# Shaping a nanobody against a polyketide cyclase

A loop proline, sitting just ahead of a leucine-rich helix, is the landmark of this site on a polyketide cyclase from Actinomycetes. A nearby strand adds another leucine and an aspartate to a largely nonpolar surface.

Target sequence: MSTITGRRVVRASLDDAARLFLDWSQDARWRAQVRRMTVEPPGPARAGQRIVEELRFAGLDFVTPTRVEHAGPTDAEYRGGSAAVTVHGARRLQALPEGRVALVATLHIRLRGPLRPLTGLLAPSYRRLQEHDLDRLARILDSGTPDGDRAPLRERSAT

Starting nanobody (VHH): QWQLVESGGGLVQAGGSLRLSCTASGFTFPIPIMGWYRQTAGNEREWVAYILRNGNTDYADSVKGRFTISRDNAKNTVYLQMNSLKPEDTAVYYCATVVSGDSLSGLIDDYWGQGTPVTVSS

Computed backbone of the complex, before any changes:
């Protein structure tokens, strides 16, 4: 079991952050290696919603069904898996002073079948991908600030 | 139709060395993940090593420092250099690959060679 956690602070309203971070159908806009997200029913996260993620990673195509187990205005939790992987994850928003929001993503993952011995190779590579994706999300959400004009509001992930 | 062929097994004294190779045919591009397993009589196959297309490697604790995996992407060939061999390394060694199947299915498949026996005498 590997745990991958990322945190970023952005200048955005809670509603703007939720429209991207708590709506899995939007993931392809900021996650570079997601090929498609299928979400039923469509729209923002809600309990019982089914998600199918199609991801190209490490030269492999992953198709991972999950279900939203909990969804509120500032958080959502999901769980699922495939023959290749078991996942349990959460996304959380926290309002901060001065028009800022913390974005927190946590993923617990277990590789299955022929991938089981690959955790040492794949988990660090996936953590790096998540960091890149969260940086992209933060750039989209910051209040129109170009990347070169301000330091990103970023918190370094623990390894 | 994909085919994996191992070679390089044999009989060697403890402390000796062997180099296994495995060539995958039927592919036109580098296989994402190649590796080795081994199996002793009456036991399940045990993972030994993997190597990714980019050259990153990992090893079972029992072989770290003694075994080295490498690959030639142009030939879709993986090698296992086995040094400081011990009688406990006696097994049938299997080449394995991990690839995605049909993208519509989302399956991740493994393919195996027929095995090459290694015997390490004390």
């Amino acid at each position: 079991m590997s745990t991958i956690t990322g945190r970023r602070v952005v200048r955005a309203s809670l509603d703007d952050a939720a429209r991207l971070f708590l709506d899995w159908s939007q993931d392809a806009r900021w996650r570079a290696q997601v090929r498609r997200m299928t979400v039923e029913p469509p729209g923002p996260a809600r309990a019982g919603q089914r998600i199918v993620e199609e991801l190209r990673f490490a030269g492999l195509d992953f198709v991972t069904p999950t279900r939203v187990e909990h969804a509120g205005p500032t958080d959502a939790e999901y769980r699922g898996g495939s023959a290749a992987v078991t996942v349990h994850g959460a996304r959380r928003l926290q309002a901060l002073p001065e028009g800022r929001v913390a974005l927190v993503a946590t993923l617990h993952i277990r590789l299955r079948g022929p991938l089981r011995p690959l955790t040492g190779l794949l988990a660090p590579s996936y953590r790096r991908l998540q960091e890149h994706d969260l940086d992209r999300l933060a750039r989209i959400l910051d209040s129109g600030t170009p990347d070169g004009d301000r330091a990103p509001l970023r918190e370094r992930s623990a390894t | 139709q994909w085919q994996l062929v191992e070679s390089g097994g044999g009989l060697v004294q403890a402390g000796g060395s062997l180099r296994l190779s495995c060539t995958a045919s039927g592919f036109t591009f580098p296989i994402p993940i190649m590796g080795w397993y081994r199996q002793t009589a009456g036991n399940e196959r045990e993972w030994v090593a993997y190597i990714l297309r980019n050259g990153n490697t990992d090893y079972a604790d029992s072989v770290k420092g003694r075994f080295t995996i490498s690959r030639d992407n142009a030939k879709n060939t993986v090698y296992l250099q086995m040094n400081s061999l011990k009688p406990e390394d006696t097994a049938v060694y299997y080449c394995a690959t991990v690839v995605s199947g049909d993208s519509l299915s989302g399956l991740i498949d493994d393919y195996w060679g027929q095995g090459t026996p290694v015997t390490v005498s004390s």

Every structure here was predicted and every binding outcome inferred from those models, with nothing measured. Residues are numbered sequentially along each chain, not by an antibody scheme, and all mutations are in the binder.

At the start, that proline, target Pro114, lay against Asp110 of the binder's CDR3. Binder Trp47, Tyr50, Leu52 and Asp58 covered the target helix at Pro117, Leu118 and Leu121, while binder Pro32, Ile33, Val98 and Ile108 gathered around Leu60 on the target strand. Each variant was built on the best design so far and compared with it.

## p.Pro32Asn + p.Ser100Lys

This pair was predicted to impair binding severely. Pro32 in CDR1 had rested on target Gly59 and Leu60, and Ser100 in CDR3 had hydrogen-bonded to the backbone of target Asp61. The variant had no reliable pose, and losing either the rigid ring or the small hydroxyl could have been responsible.

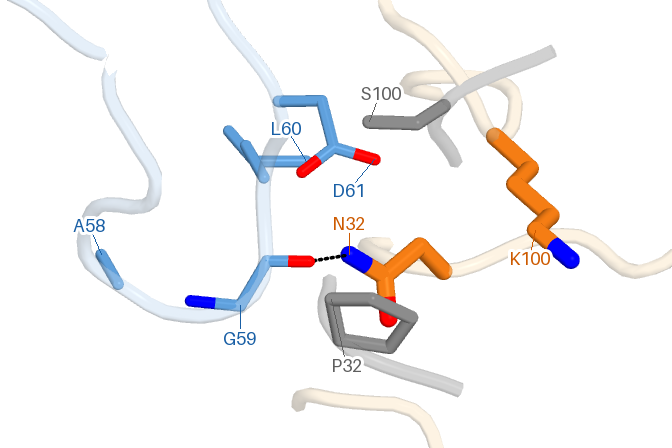
The p.Pro32Asn + p.Ser100Lys sites, with old side chains in gray, new ones in orange and target Ala58, Gly59, Leu60 and Asp61 in blue. Each close-up shows one of several predicted models, with close polar atoms joined by dashes; the text counts only contacts that most of the models share.

## p.Val99Leu + p.Gly106Leu

Predicted affinity decreased sharply with these two CDR3 leucines. Binder Val99 had only grazed target Leu60, and Gly106 had brushed target Asp61 and Val63. The variant could not be placed confidently, perhaps because the added bulk altered the loop's shape.

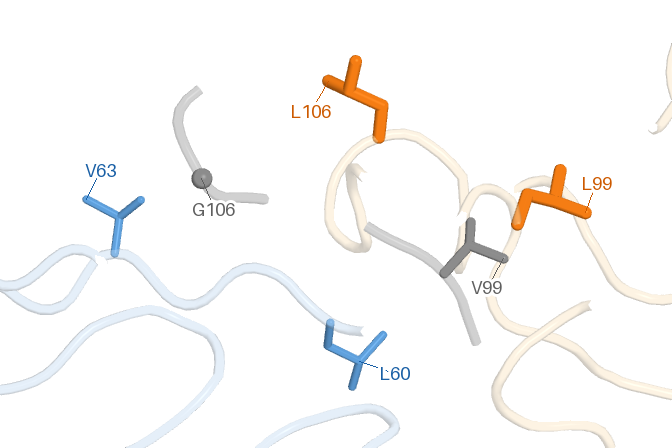
The p.Val99Leu + p.Gly106Leu variant laid onto the earlier pose, beside target Leu60 and Val63.

## p.Thr57Asp + p.Val99Ile

Together these mutations were predicted to impair binding greatly. Thr57 in CDR2 had made only glancing contact with target Leu121, as had binder Val99 with target Leu60. A carboxylate near leucine may have been unfavorable, but no dependable pose emerged to test that idea.

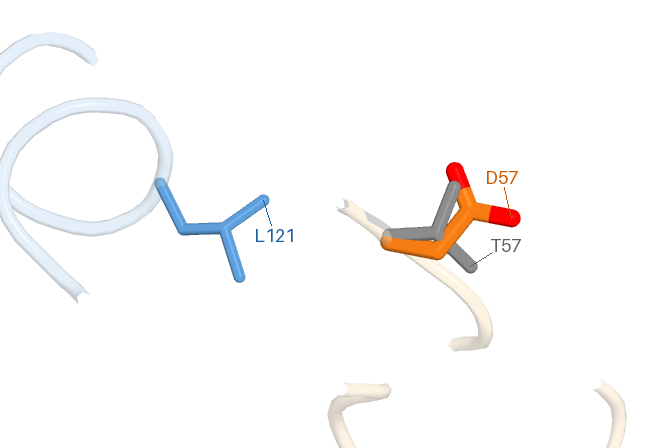
The p.Thr57Asp site near target Leu121, with the variant superposed on the earlier pose.

## p.Leu52Asp + p.Ser100Trp

A large decrease in predicted affinity followed, and the pose became uncertain. Leu52 in CDR2 had lain against target Leu121, a poor partner for a charged aspartate. Tryptophan, meanwhile, replaced the small binder serine that had bonded to the backbone of target Asp61. Either change could have been costly.

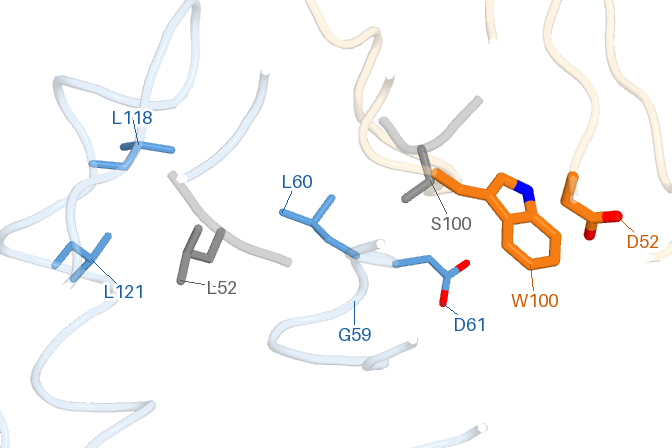
The p.Leu52Asp + p.Ser100Trp sites with target Leu60, Asp61, Leu118 and Leu121.

## p.Leu52Phe

On its own, this mutation was predicted to impair binding badly. Phenylalanine kept the nonpolar character facing target Leu121, yet no convincing complex formed. Hydrophobicity alone seemed insufficient at this position, where a flat, larger ring may fit less well than leucine.

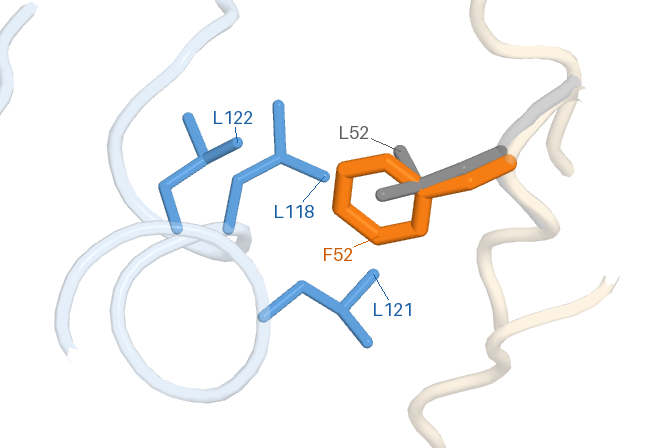
The p.Leu52Phe variant laid onto the earlier pose, near target Leu118, Leu121 and Leu122.

## p.Asp110Glu

Predicted affinity increased, making this the best design so far. Binder Glu110 lay against target Pro114 as aspartate had, with an extra methylene that may have suited the ring. Elsewhere, binder Arg53 no longer sat close to the like charge of target Arg56, and binder Ile108 lost contact with target Ala84. Reduced repulsion may also have helped.

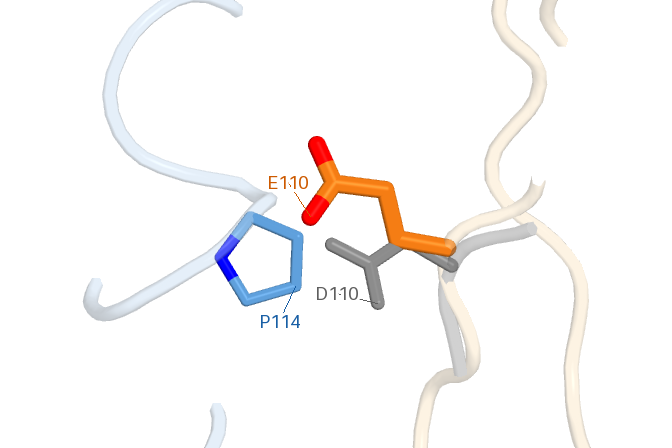
The p.Asp110Glu site beside target Pro114.

## p.Tyr50Phe

Made on the Glu110 design, this mutation was predicted to impair binding severely. Tyr50 in CDR2 had covered target Pro117 and Leu118, and with phenylalanine the pose became unreliable. Only a hydroxyl was removed, suggesting that it mattered, although no hydrogen bond from it to the target had been evident.

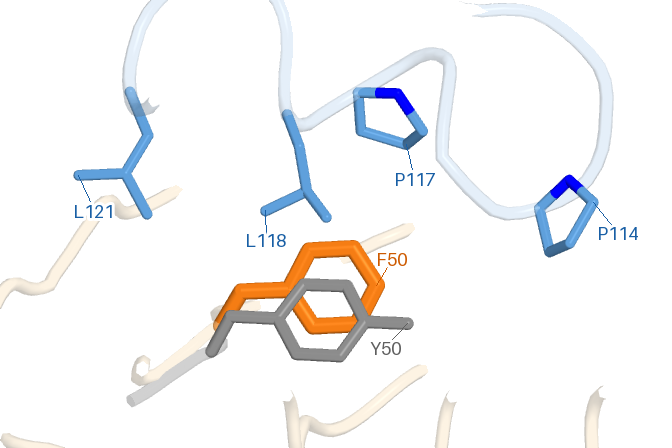
The p.Tyr50Phe site among target Pro114, Pro117, Leu118 and Leu121.

## p.Asp58Asn

Predicted affinity decreased steeply with this acid-to-amide swap. Asp58 in CDR2 had leaned on target Leu121, and the asparagine variant found no trustworthy pose. That contact does not explain so large an effect.

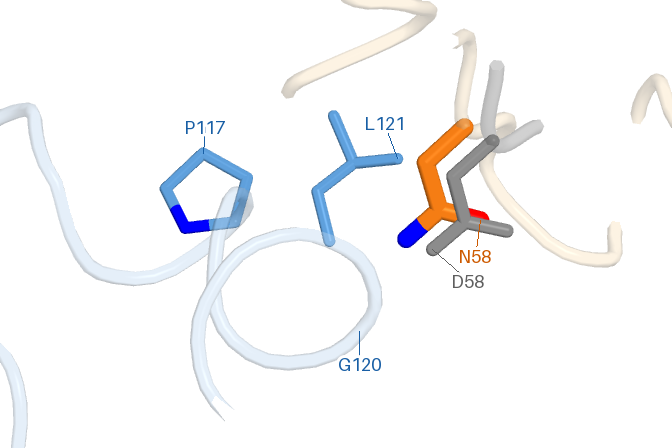
The p.Asp58Asn site with target Pro117, Gly120 and Leu121.

## p.Tyr50His + p.Asp58Asn

The combination was predicted to impair binding heavily, again leaving the pose unresolved. Histidine offered target Pro117 and Leu118 a smaller, more polar ring than tyrosine. Because p.Asp58Asn had been damaging alone, histidine's own effect remained unclear.

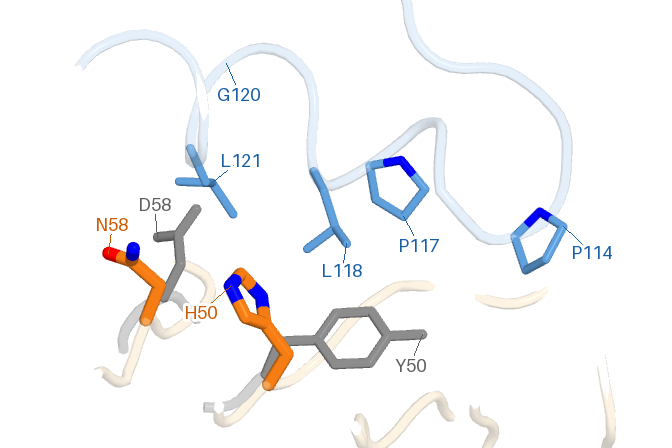
The p.Tyr50His + p.Asp58Asn sites facing target Pro114, Pro117, Leu118 and Leu121.

## p.Tyr50Trp + p.Leu107Arg

This pair was predicted to improve binding, and both mutations were carried forward with Glu110. Binder Trp50 presented a broader ring to target Pro117 and Leu118, while CDR3 position 107 had no lasting target contact before or after. Binder Pro32 gained packing on target Leu60 and binder Ser103 on target Asp61, although binder Arg53 again approached target Arg56. The indole was the likelier contributor, but it was not tested alone.

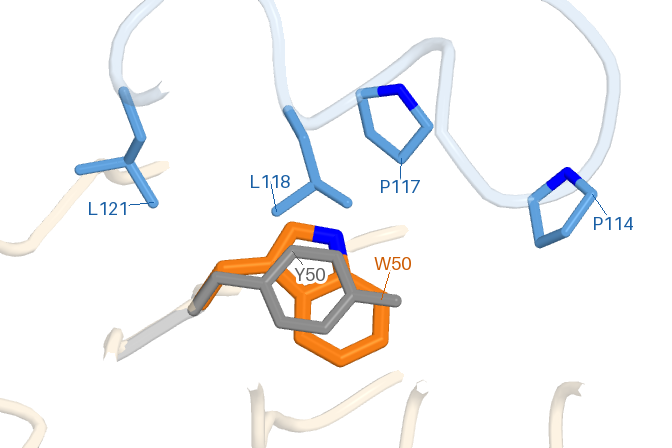
The p.Tyr50Trp site with target Pro114, Pro117, Leu118 and Leu121.

## p.Asp58Phe + p.Asp102Ser

Predicted affinity increased again, and both mutations joined the best design so far. Where binder Asp58 had met only target Leu121, Phe58 spanned target Leu118, Leu121 and Leu122, a natural setting for a nonpolar ring. CDR3 position 102 made no consistent contact in either form, though removing its charge may have contributed.

The surrounding contacts shifted too. Binder Tyr37 and Trp50 now hydrogen-bonded to the backbone of target Pro114, and binder Ile33 moved from target Leu118 to Leu115. Binder Trp47 took over from Leu52 against target Leu121, and binder Ser103 left target Asp61.

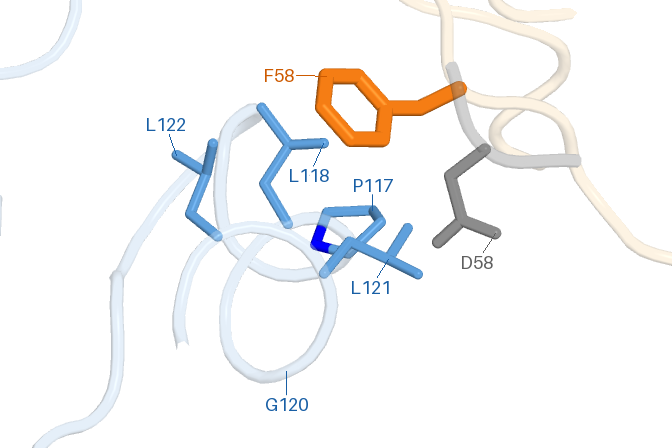
The p.Asp58Phe site beside target Pro117, Leu118, Leu121 and Leu122.

## p.Gly106Met + p.Ile108Tyr

These larger CDR3 residues were predicted to impair binding drastically. Binder Ile108 had nestled against target Leu60 and Ala84, while Gly106 skimmed target Val63. Crowding was a plausible cause, but there was no reliable pose in which to see it.

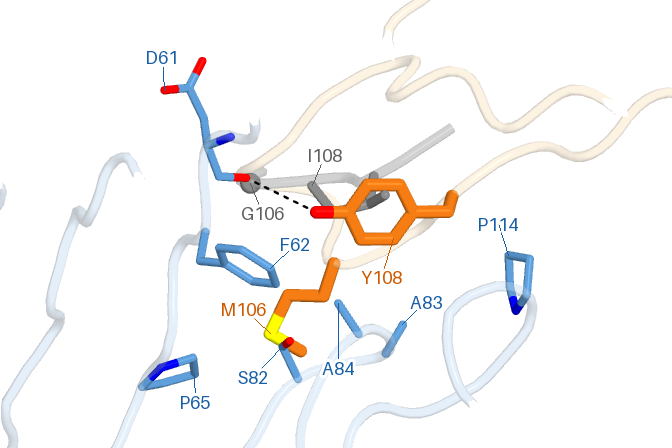
The p.Gly106Met + p.Ile108Tyr sites near target Asp61, Phe62, Ala84 and Pro114.

## p.Val98Met + p.Val99Met

With two methionines in CDR3, predicted affinity decreased greatly. Binder Val98 had bridged target Leu60 and Leu115, with Val99 at the edge of that contact. The variant could not be placed with confidence, possibly because the compact, branched valines had supported the loop better than flexible chains could.

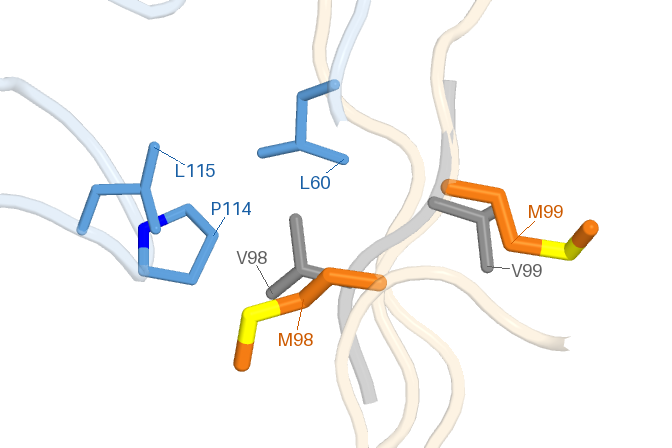
The p.Val98Met + p.Val99Met sites with target Leu60, Pro114 and Leu115.

## p.Gly106Leu

This single mutation was predicted to impair binding, though less drastically than the preceding pair. Binder Leu106 packed against target Val63, which glycine had scarcely reached. The added contact may have been outweighed by the loss of glycine's backbone freedom.

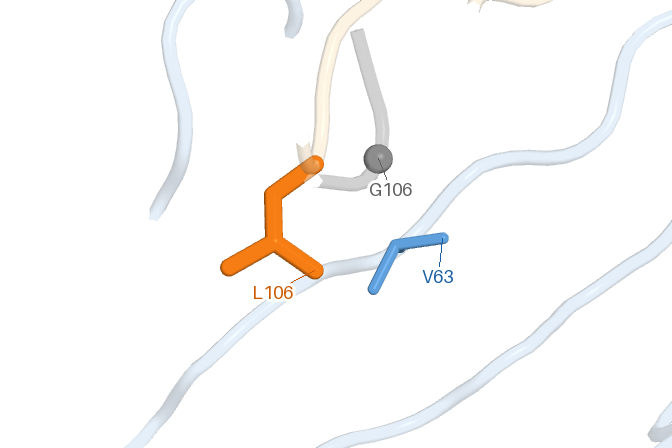
The p.Gly106Leu site beside target Val63.

## p.Trp50Phe + p.Val99Ala

Predicted affinity decreased sharply with these smaller residues. Binder Trp50 had covered target Pro114, Leu115 and Leu118 and bonded to the Pro114 backbone. Phe50 met only target Pro117 and Leu118, and binder Tyr37 lost its hydrogen bond as well. Binder Ala99 remained marginal at target Leu60, while binder Ile33 and Val98 lost packing and Ile108 gained some. The earlier p.Tyr50Phe result pointed toward position 50, without excluding a cost from alanine.

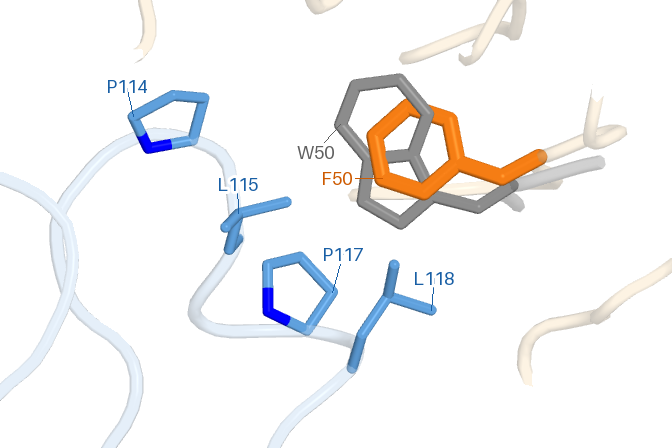
The p.Trp50Phe site among target Pro114, Leu115, Pro117 and Leu118.

## p.Glu110Leu

Leucine here was predicted to impair binding strongly. It kept glutamate's contact with target Pro114 and added Pro117, and binder Leu52, Val98 and Ile108 also gained packing. However, binder Trp50 lost its hydrogen bond, Ile33 left target Leu115 and Trp47 left target Leu121. The new nonpolar contacts apparently did not repay that rearrangement.

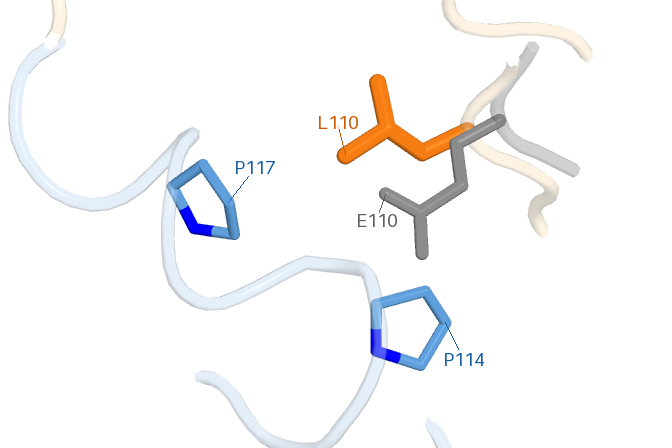
The p.Glu110Leu site near target Pro114 and Pro117, with the old binder laid onto the new pose.

## p.Leu52Tyr

Tyrosine brought a large decrease in predicted affinity. Binder Leu52 had by now only brushed target Leu122, whereas Tyr52 pressed on both target Ala58 and Leu122. Binder Val98 gained target Pro114, but binder Ile33 lost target Leu60. As with phenylalanine, a ring here may have disturbed how the nanobody sat.

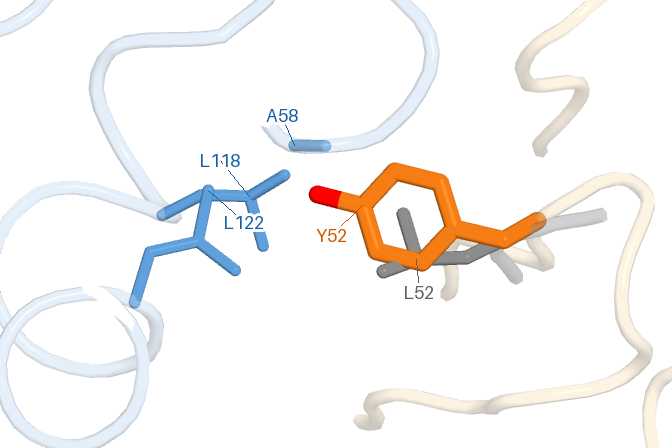
The p.Leu52Tyr site with target Ala58, Leu118 and Leu122.

## p.Arg53Gln + p.Ser100Tyr

This pair was predicted to impair binding severely. Gln53 in CDR2 removed the like charge near target Arg56 and made no stable contact. Binder Tyr100 lay on target Asp61 and Phe62 but lacked serine's backbone hydrogen bond. Binder Pro32 and Ile33 lost packing, and Val98 traded target Leu60 for Pro114. Losing serine may have outweighed any electrostatic relief, though neither mutation was tested alone.

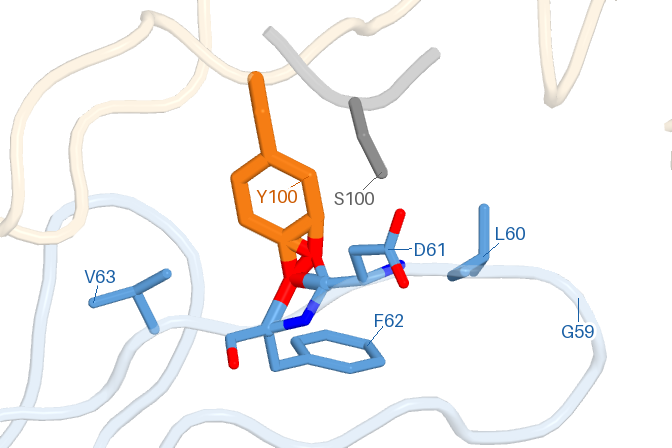
The p.Ser100Tyr site beside target Leu60, Asp61, Phe62 and Val63.

## The final design and what the target favors

The best design overall carried p.Tyr50Trp + p.Asp58Phe + p.Asp102Ser + p.Leu107Arg + p.Asp110Glu. Its predicted affinity was far higher than that of the start, and its interface was modelled with moderate confidence.

Final sequence: QWQLVESGGGLVQAGGSLRLSCTASGFTFPIPIMGWYRQTAGNEREWVAWILRNGNTFYADSVKGRFTISRDNAKNTVYLQMNSLKPEDTAVYYCATVVSGSSLSGRIDEYWGQGTPVTVSS

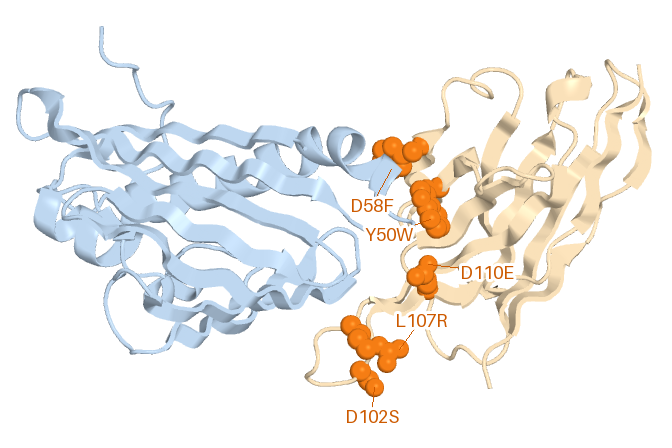
The whole final complex, with the target pale blue, the binder pale orange and side chains that differ from the start as orange spheres.

The predictions favored aromatic cover for the target helix and the loop before it. Binder Phe58 lay across the helix leucines, with Trp47 on target Pro117 and Leu121. Binder position 50 appeared to need a large ring bearing a hydrogen-bond donor, with tryptophan in the best design. Target Pro114 was enclosed by binder Tyr37, Trp50, Glu110 and Trp112, and at position 110 glutamate outperformed both aspartate and leucine.

Along the target strand, the models favored compact binder residues: Pro32, Ile33, Val98 and Ile108 around target Leu60, Ser100 bonded to the backbone of target Asp61, and glycine at 106. They argued against aromatic rings at binder position 52, phenylalanine at 50, asparagine at 58 and, mostly from paired mutations, extra bulk where CDR3 met the strand. New packing was not predicted to pay when it came at the cost of the hydrogen bonds to the target's backbone.